The site on this bacterial thioredoxin-dependent peroxiredoxin posed a problem of mixed chemistry. A methionine and neighbouring tyrosines offered a surface for nonpolar packing, while nearby lysines, arginines and exposed backbone groups would give up their water readily only to polar partners. A 65-residue helical minibinder had to accommodate both. All structures and effects on binding described here were computed, not measured.

Target sequence: MLNENQKCPDIQLDNQNGECVSFSDYLGKKIVLYIYPKDDTPGCTIEAQEFSALLEKFQEKNTHIFGLSKDSTKKHESFCKKYNLSVDLLSDPEGELIDALGAWQEKNMYGRKYMGIVRTTYLLNEEGKVEKIWEKVKAKGHAQEILDYIS

Starting binder sequence: PPNYTPEERERAMRYAFRRPKEVLAEMDRAGGNISDDLERAILEITDFIELNLGPEFDEAFRRMQ

Here is the predicted structure of the unmutated complex.
Amino acid sequence: MLNENQKCPDIQLDNQNGECVSFSDYLGKKIVLYIYPKDDTPGCTIEAQEFSALLEKFQEKNTHIFGLSKDSTKKHESFCKKYNLSVDLLSDPEGELIDALGAWQEKNMYGRKYMGIVRTTYLLNEEGKVEKIWEKVKAKGHAQEILDYIS
Amino acid sequence: PPNYTPEERERAMRYAFRRPKEVLAEMDRAGGNISDDLERAILEITDFIELNLGPEFDEAFRRMQ
């Protein structure tokens, strides 16, 4: 995990529209970066839907929302179309940013261990520095939890 | 979780009790190598349990393992 007040790495990633995103283009705004395991799974779908439903309220708070996973831009595009999602989804197929943010961890399924993405959310301030981290997030209700924090 | 009828909750409990055993067996056969398809299967059942049944199910399932 990064530390509070640490600058988030400015790694360029493509979104669901094939657009190249750099966090430095968002200086002057807050960023919510929610890191999730895999497109089109039950928890990740609810999380994306809840952020999409609250997007205008985040915009009123000068806050942009990015989802982040290892899924390809093509999978992100299909996921957004399937569920009519309005959030920006970033593709990190090599896991460079996900690993740098500490979200690639050992997980445990009833005694069986495996590596994977642990649901984690970063709030970056207007200078691109870490303001707060939510670790081991439960998907349902999380978007509202973030909105309540910044309000 | 959804407002389940007793019958719907019973069906959800039966699925949530049996499906993890199938996934764990696949993990054992894979020898620790988690394919994309296997990871999806893991998430589908673990998310289902979290969203619909909660921590009481996790405790009950662990006791039977």

In the starting model, the binder's three helices surrounded target M109, Y110 and Y114. Helix 2 also ran along the target segment from P37 to G43, and acidic binder residues paired with basic ones such as target K38 and R112. Each design was made from the template, the best binder up to that point, and compared with it. Residues below belong to the binder unless marked as the target's.

The first swap, I34W, in the loop between helices 1 and 2, was predicted to impair binding. Tryptophan lay against target Y114, as isoleucine had. Elsewhere, contacts around target Y110 were rearranged, M27 left target M109 and L51 left target K140, suggesting that the large ring fitted only by shifting its neighbours.

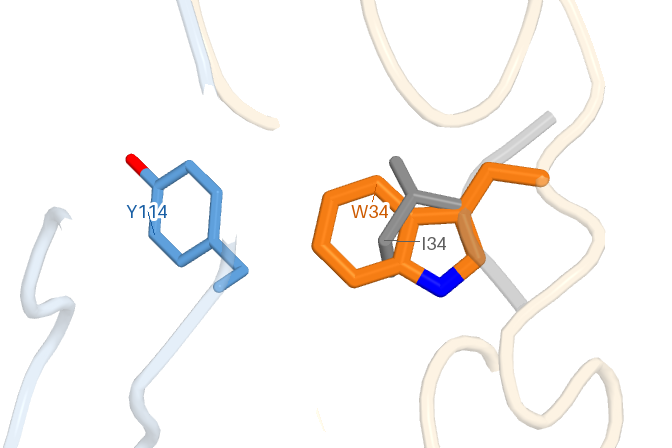
I34W beside target Y114, with the old side chain in gray, the new one in orange and the target residue in blue. Only one of the repeated predictions is pictured each time, with dashes for its possible hydrogen bonds; some don't hold up in repeat predictions, and the text doesn't count them.

With E44G, in helix 2, predicted affinity was lower. Both residues only grazed target P42, but V23 lost its packing on target M109, and L51 on target K140. Glycine's flexibility may have weakened a helix that carried much of the interface.

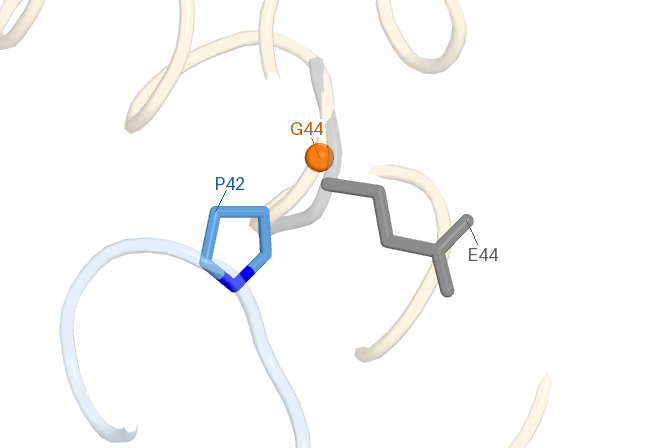
E44G near target P42.

The swap I34V was expected to enhance affinity, and this design became the template. Valine kept the contact with target Y114, although R40 no longer rested on target T41. Taken with the tryptophan result, this suggested that a compact nonpolar side chain suited the space beside the tyrosine.

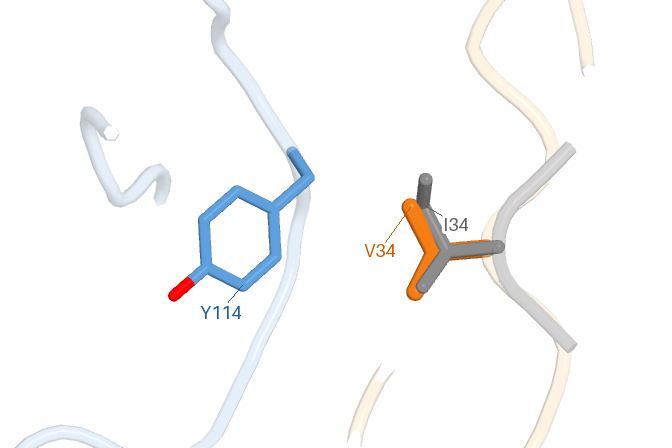
I34V next to target Y114.

A design combining Y4L, near the N-terminus, with T46E, in helix 2, ranked worse. Position 4 had no lasting contact before or after. Threonine 46 had leaned on target M109, whereas glutamate formed a salt bridge with target K107 and a hydrogen bond to target Y114. D58 also lost its hold on target Y110. This design alone could not separate the two swaps.

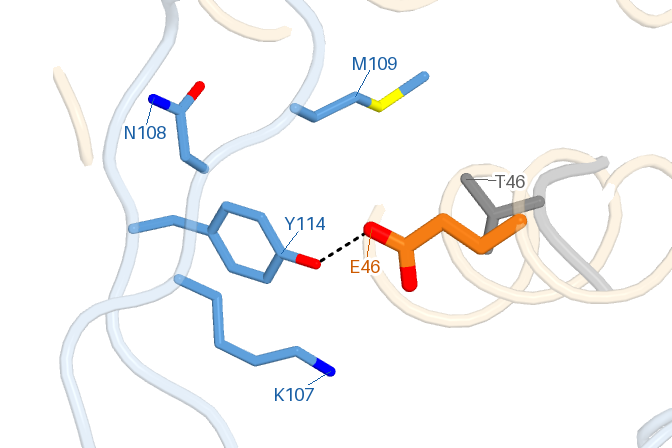
T46E among target K107, N108, M109 and Y114.

T46E by itself reduced predicted binding. Glutamate again exchanged packing on target M109 for a hydrogen bond to target Y114. The new bond probably did not repay the cost of partly desolvating a carboxylate beside a nonpolar surface.

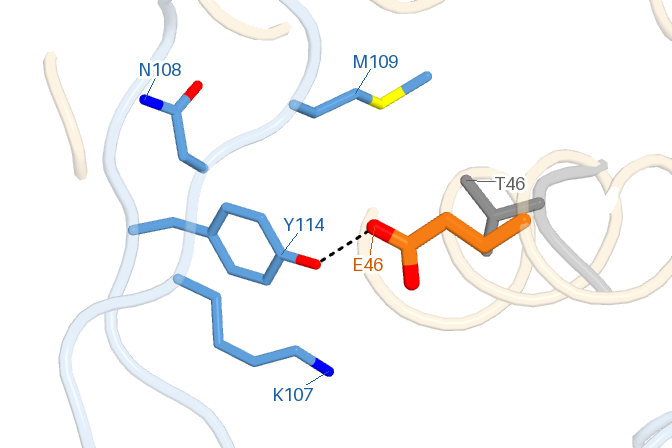
T46E with target K107, N108, M109 and Y114.

M13K, in helix 1, was expected to reduce affinity. Neither side chain steadily touched the target, yet P20 came away from target Y110 and V23 from target M109. An indirect disturbance of helix 1 may have outweighed the contacts that helix 2 gained.

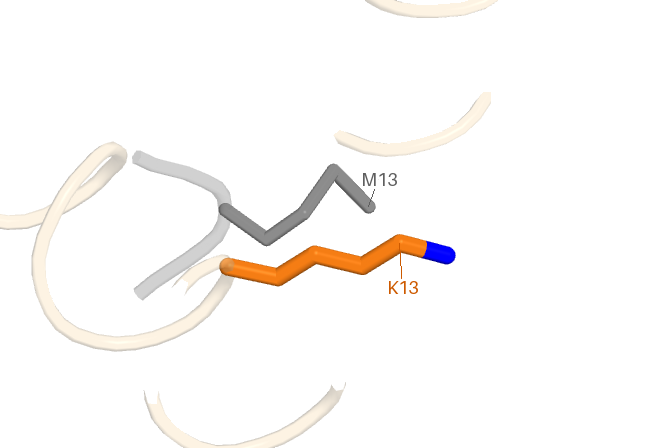
M13K, with the old binder laid onto the new pose and no target residue close enough to draw.

The design carrying E44M ranked worse. Methionine settled against target P42, which glutamate had only brushed, and I45 reached target M109, while P20 lost target Y110. Since both glycine and methionine fell short, glutamate may have contributed through its charge, which complemented this basic site even without a close partner.

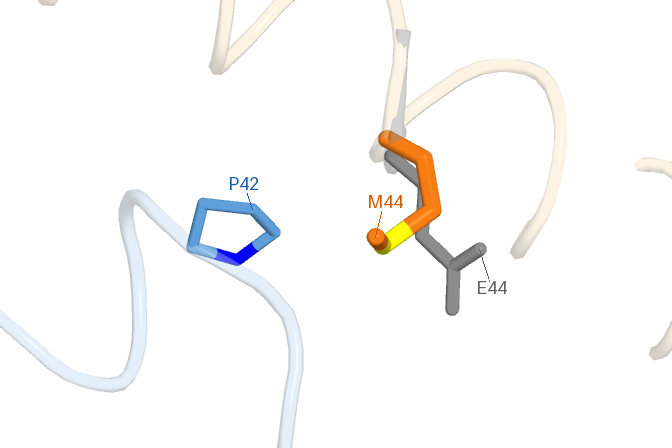
E44M alongside target P42.

When T46E was paired with A60F, in helix 3, predicted affinity was lower. Position 60 stayed clear of the target, and E46 engaged target K107 and Y114 in place of target M109. Every design with this glutamate had thus fallen behind, with or without the salt bridge, which pointed to a preference for threonine's small, neutral side chain.

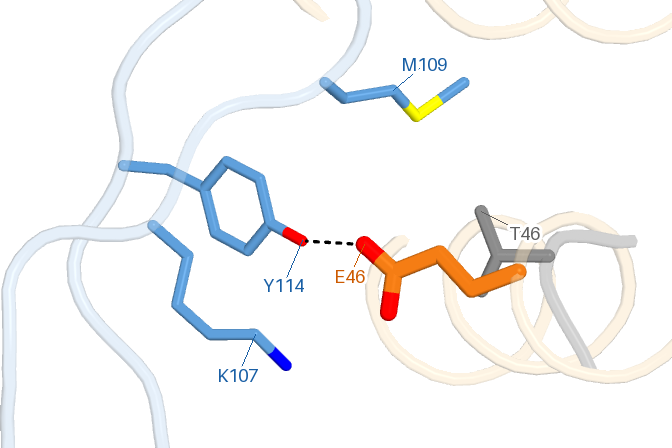
T46E facing target K107, M109 and Y114.

P20G, in helix 1, together with A60F was predicted to improve binding, and both swaps joined I34V in the template. Proline had rested on target Y110, whereas glycine merely skimmed target M109, and F60 made no stable contact. The contacts did not explain the gain. A change in how the helices sat together was possible, but neither swap was tested alone.

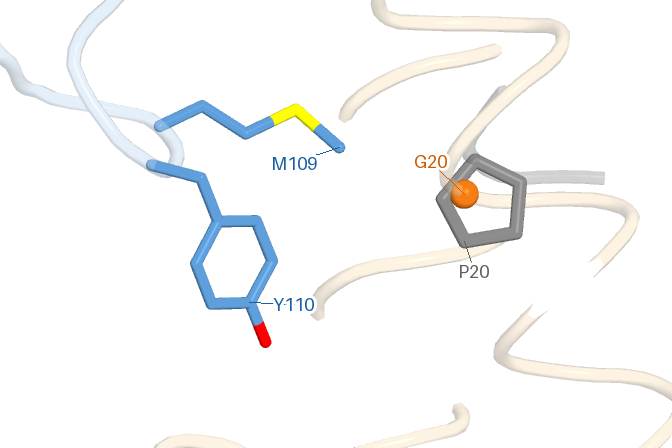
P20G near target M109 and Y110.

After E22Q, in helix 1, predicted binding was essentially unchanged, and the template was kept. Neither residue engaged the target, so this charge appeared dispensable. A salt bridge from D36 to target K75 formed without evident benefit.

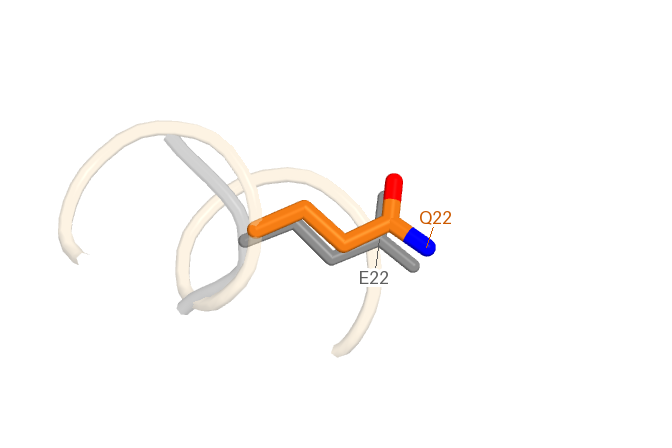
E22Q, with no target residue near enough to show.

E50Y, in helix 2, ranked about level with the template and was not adopted. Tyrosine preserved the packing on target K138, added packing on target K140 and hydrogen-bonded to that residue's backbone. These gains may have been offset by the removal of a negative charge near the lysines.

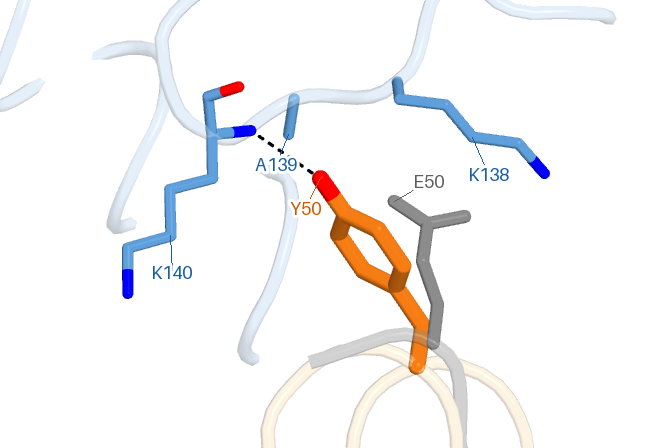
E50Y beside target K138, A139 and K140.

The neighbouring swap L51F left predicted affinity much the same. Leucine had nestled against target P42, I46 and K140. Phenylalanine kept these partners and took over the packing on target G43 from D47, so the ring seemed to redistribute contact more than add to it.

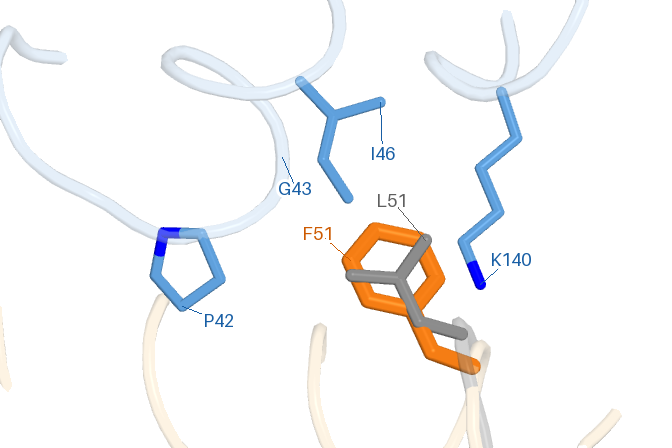
L51F among target P42, G43, I46 and K140.

L51I made no clear difference to predicted binding, and leucine stayed. Isoleucine held target P42 and I46 but did not reach target K140. Covering the nonpolar pair, as all three side chains did, appeared to be sufficient here.

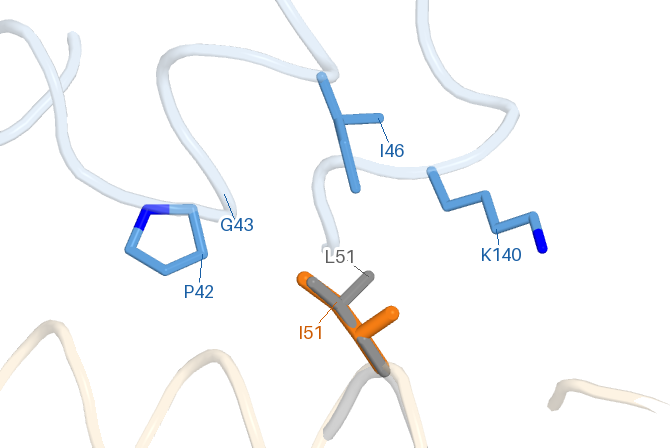
L51I with target P42, G43, I46 and K140.

With P55L, in the loop before helix 3, predicted affinity was higher, and the swap entered the template. Position 55 had no steady contact in either form, but its neighbours changed. E56 paired with target K138, F57 met target M109, and the hydrogen bond from D58 moved to the backbone of target Y110. V23 and D47 gave up some packing. Removing proline's backbone constraint plausibly let the loop and helix 3 settle more favorably.

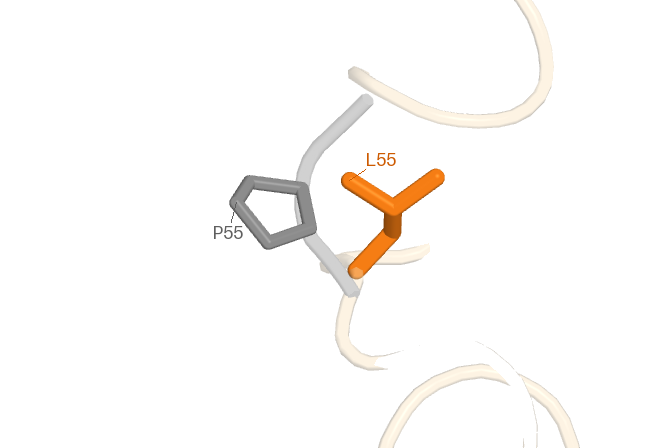
P55L, with no target residue within drawing distance.

Combining D47E, in helix 2, with F57L, in helix 3, was predicted to impair binding. Glutamate retained aspartate's contact with target P42 and its hydrogen bond to the backbone of target G43, and added a salt bridge to target R119. Leucine, however, lost the ring's packing on target M109 and Y110, and the recently formed polar links of E56 and D58 disappeared. Loss of the ring seemed the likelier cause, though neither swap was isolated.

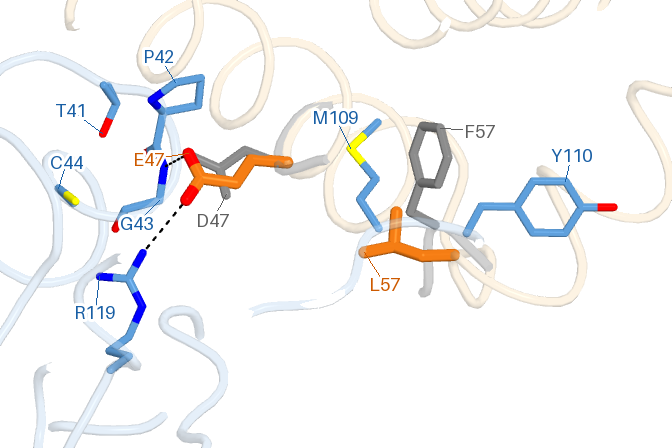
D47E and F57L with target T41, P42, G43, C44, M109, Y110 and R119.

The design with L43I, in the middle of helix 2, ranked about the same and was not carried forward. Both isomers lay against target P37, K38 and T41, suggesting that this patch was indifferent to where the side chain branched.

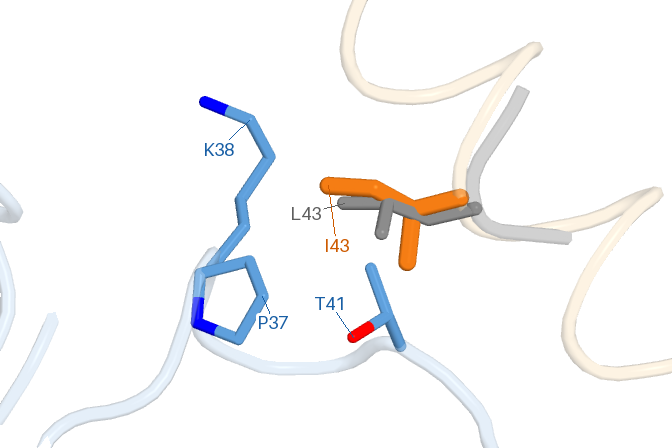
L43I against target P37, K38 and T41.

L24Q, in helix 1, was expected to reduce affinity. Leucine had spanned target M109, Y110 and R112, but glutamine kept only the arginine, and T46 also parted from target M109. A polar amide was probably a poor cover for the methionine and the aromatic ring.

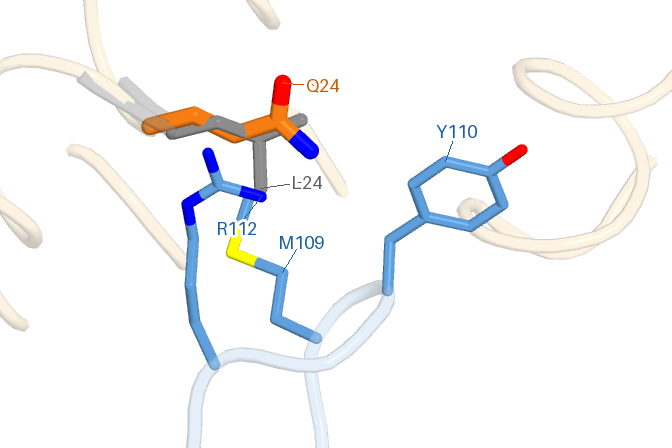
L24Q next to target M109, Y110 and R112.

The best design overall carried P20G, I34V, P55L and A60F. It ranked far better than the starting binder, and its interface was predicted with confidence.

Final binder sequence: PPNYTPEERERAMRYAFRRGKEVLAEMDRAGGNVSDDLERAILEITDFIELNLGLEFDEFFRRMQ

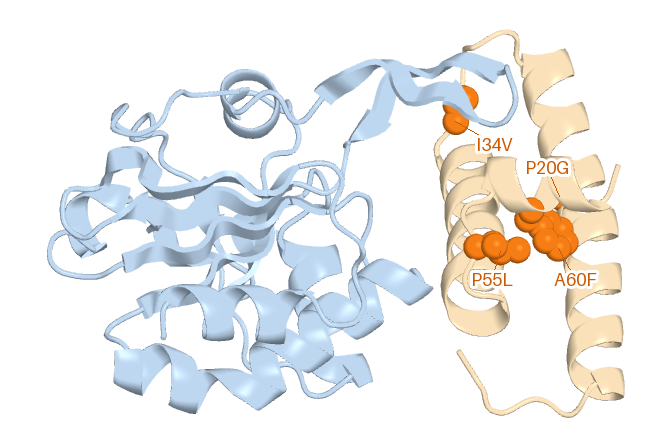
The whole final complex, with the target in pale blue, the binder in pale orange and the side chains that differ from the start as orange spheres.

The predictions favored a binder that enclosed target M109, Y110 and Y114 in uncharged, largely nonpolar side chains: L24, M27, a compact V34, I42, a small T46, and the rings of F57 and F61. Along the target stretch from P37 to I46, hydrophobic residues at binder positions 43 and 51 served with some freedom of shape. Acidic D28, D36, E39 and E56 met target R112, K38 and K138, while R40, D47 and D58 hydrogen-bonded to the target backbone. Away from direct contact, the models preferred leucine to proline at 55, and G20 with F60 as a pair.

The predictions disfavored a bulky ring at 34, a polar amide at 24, a carboxylate at 46, lysine at 13, glycine or methionine in place of E44, and D47E combined with F57L. Added salt bridges and hydrogen bonds generally did not make up for lost nonpolar cover over target M109 and Y110.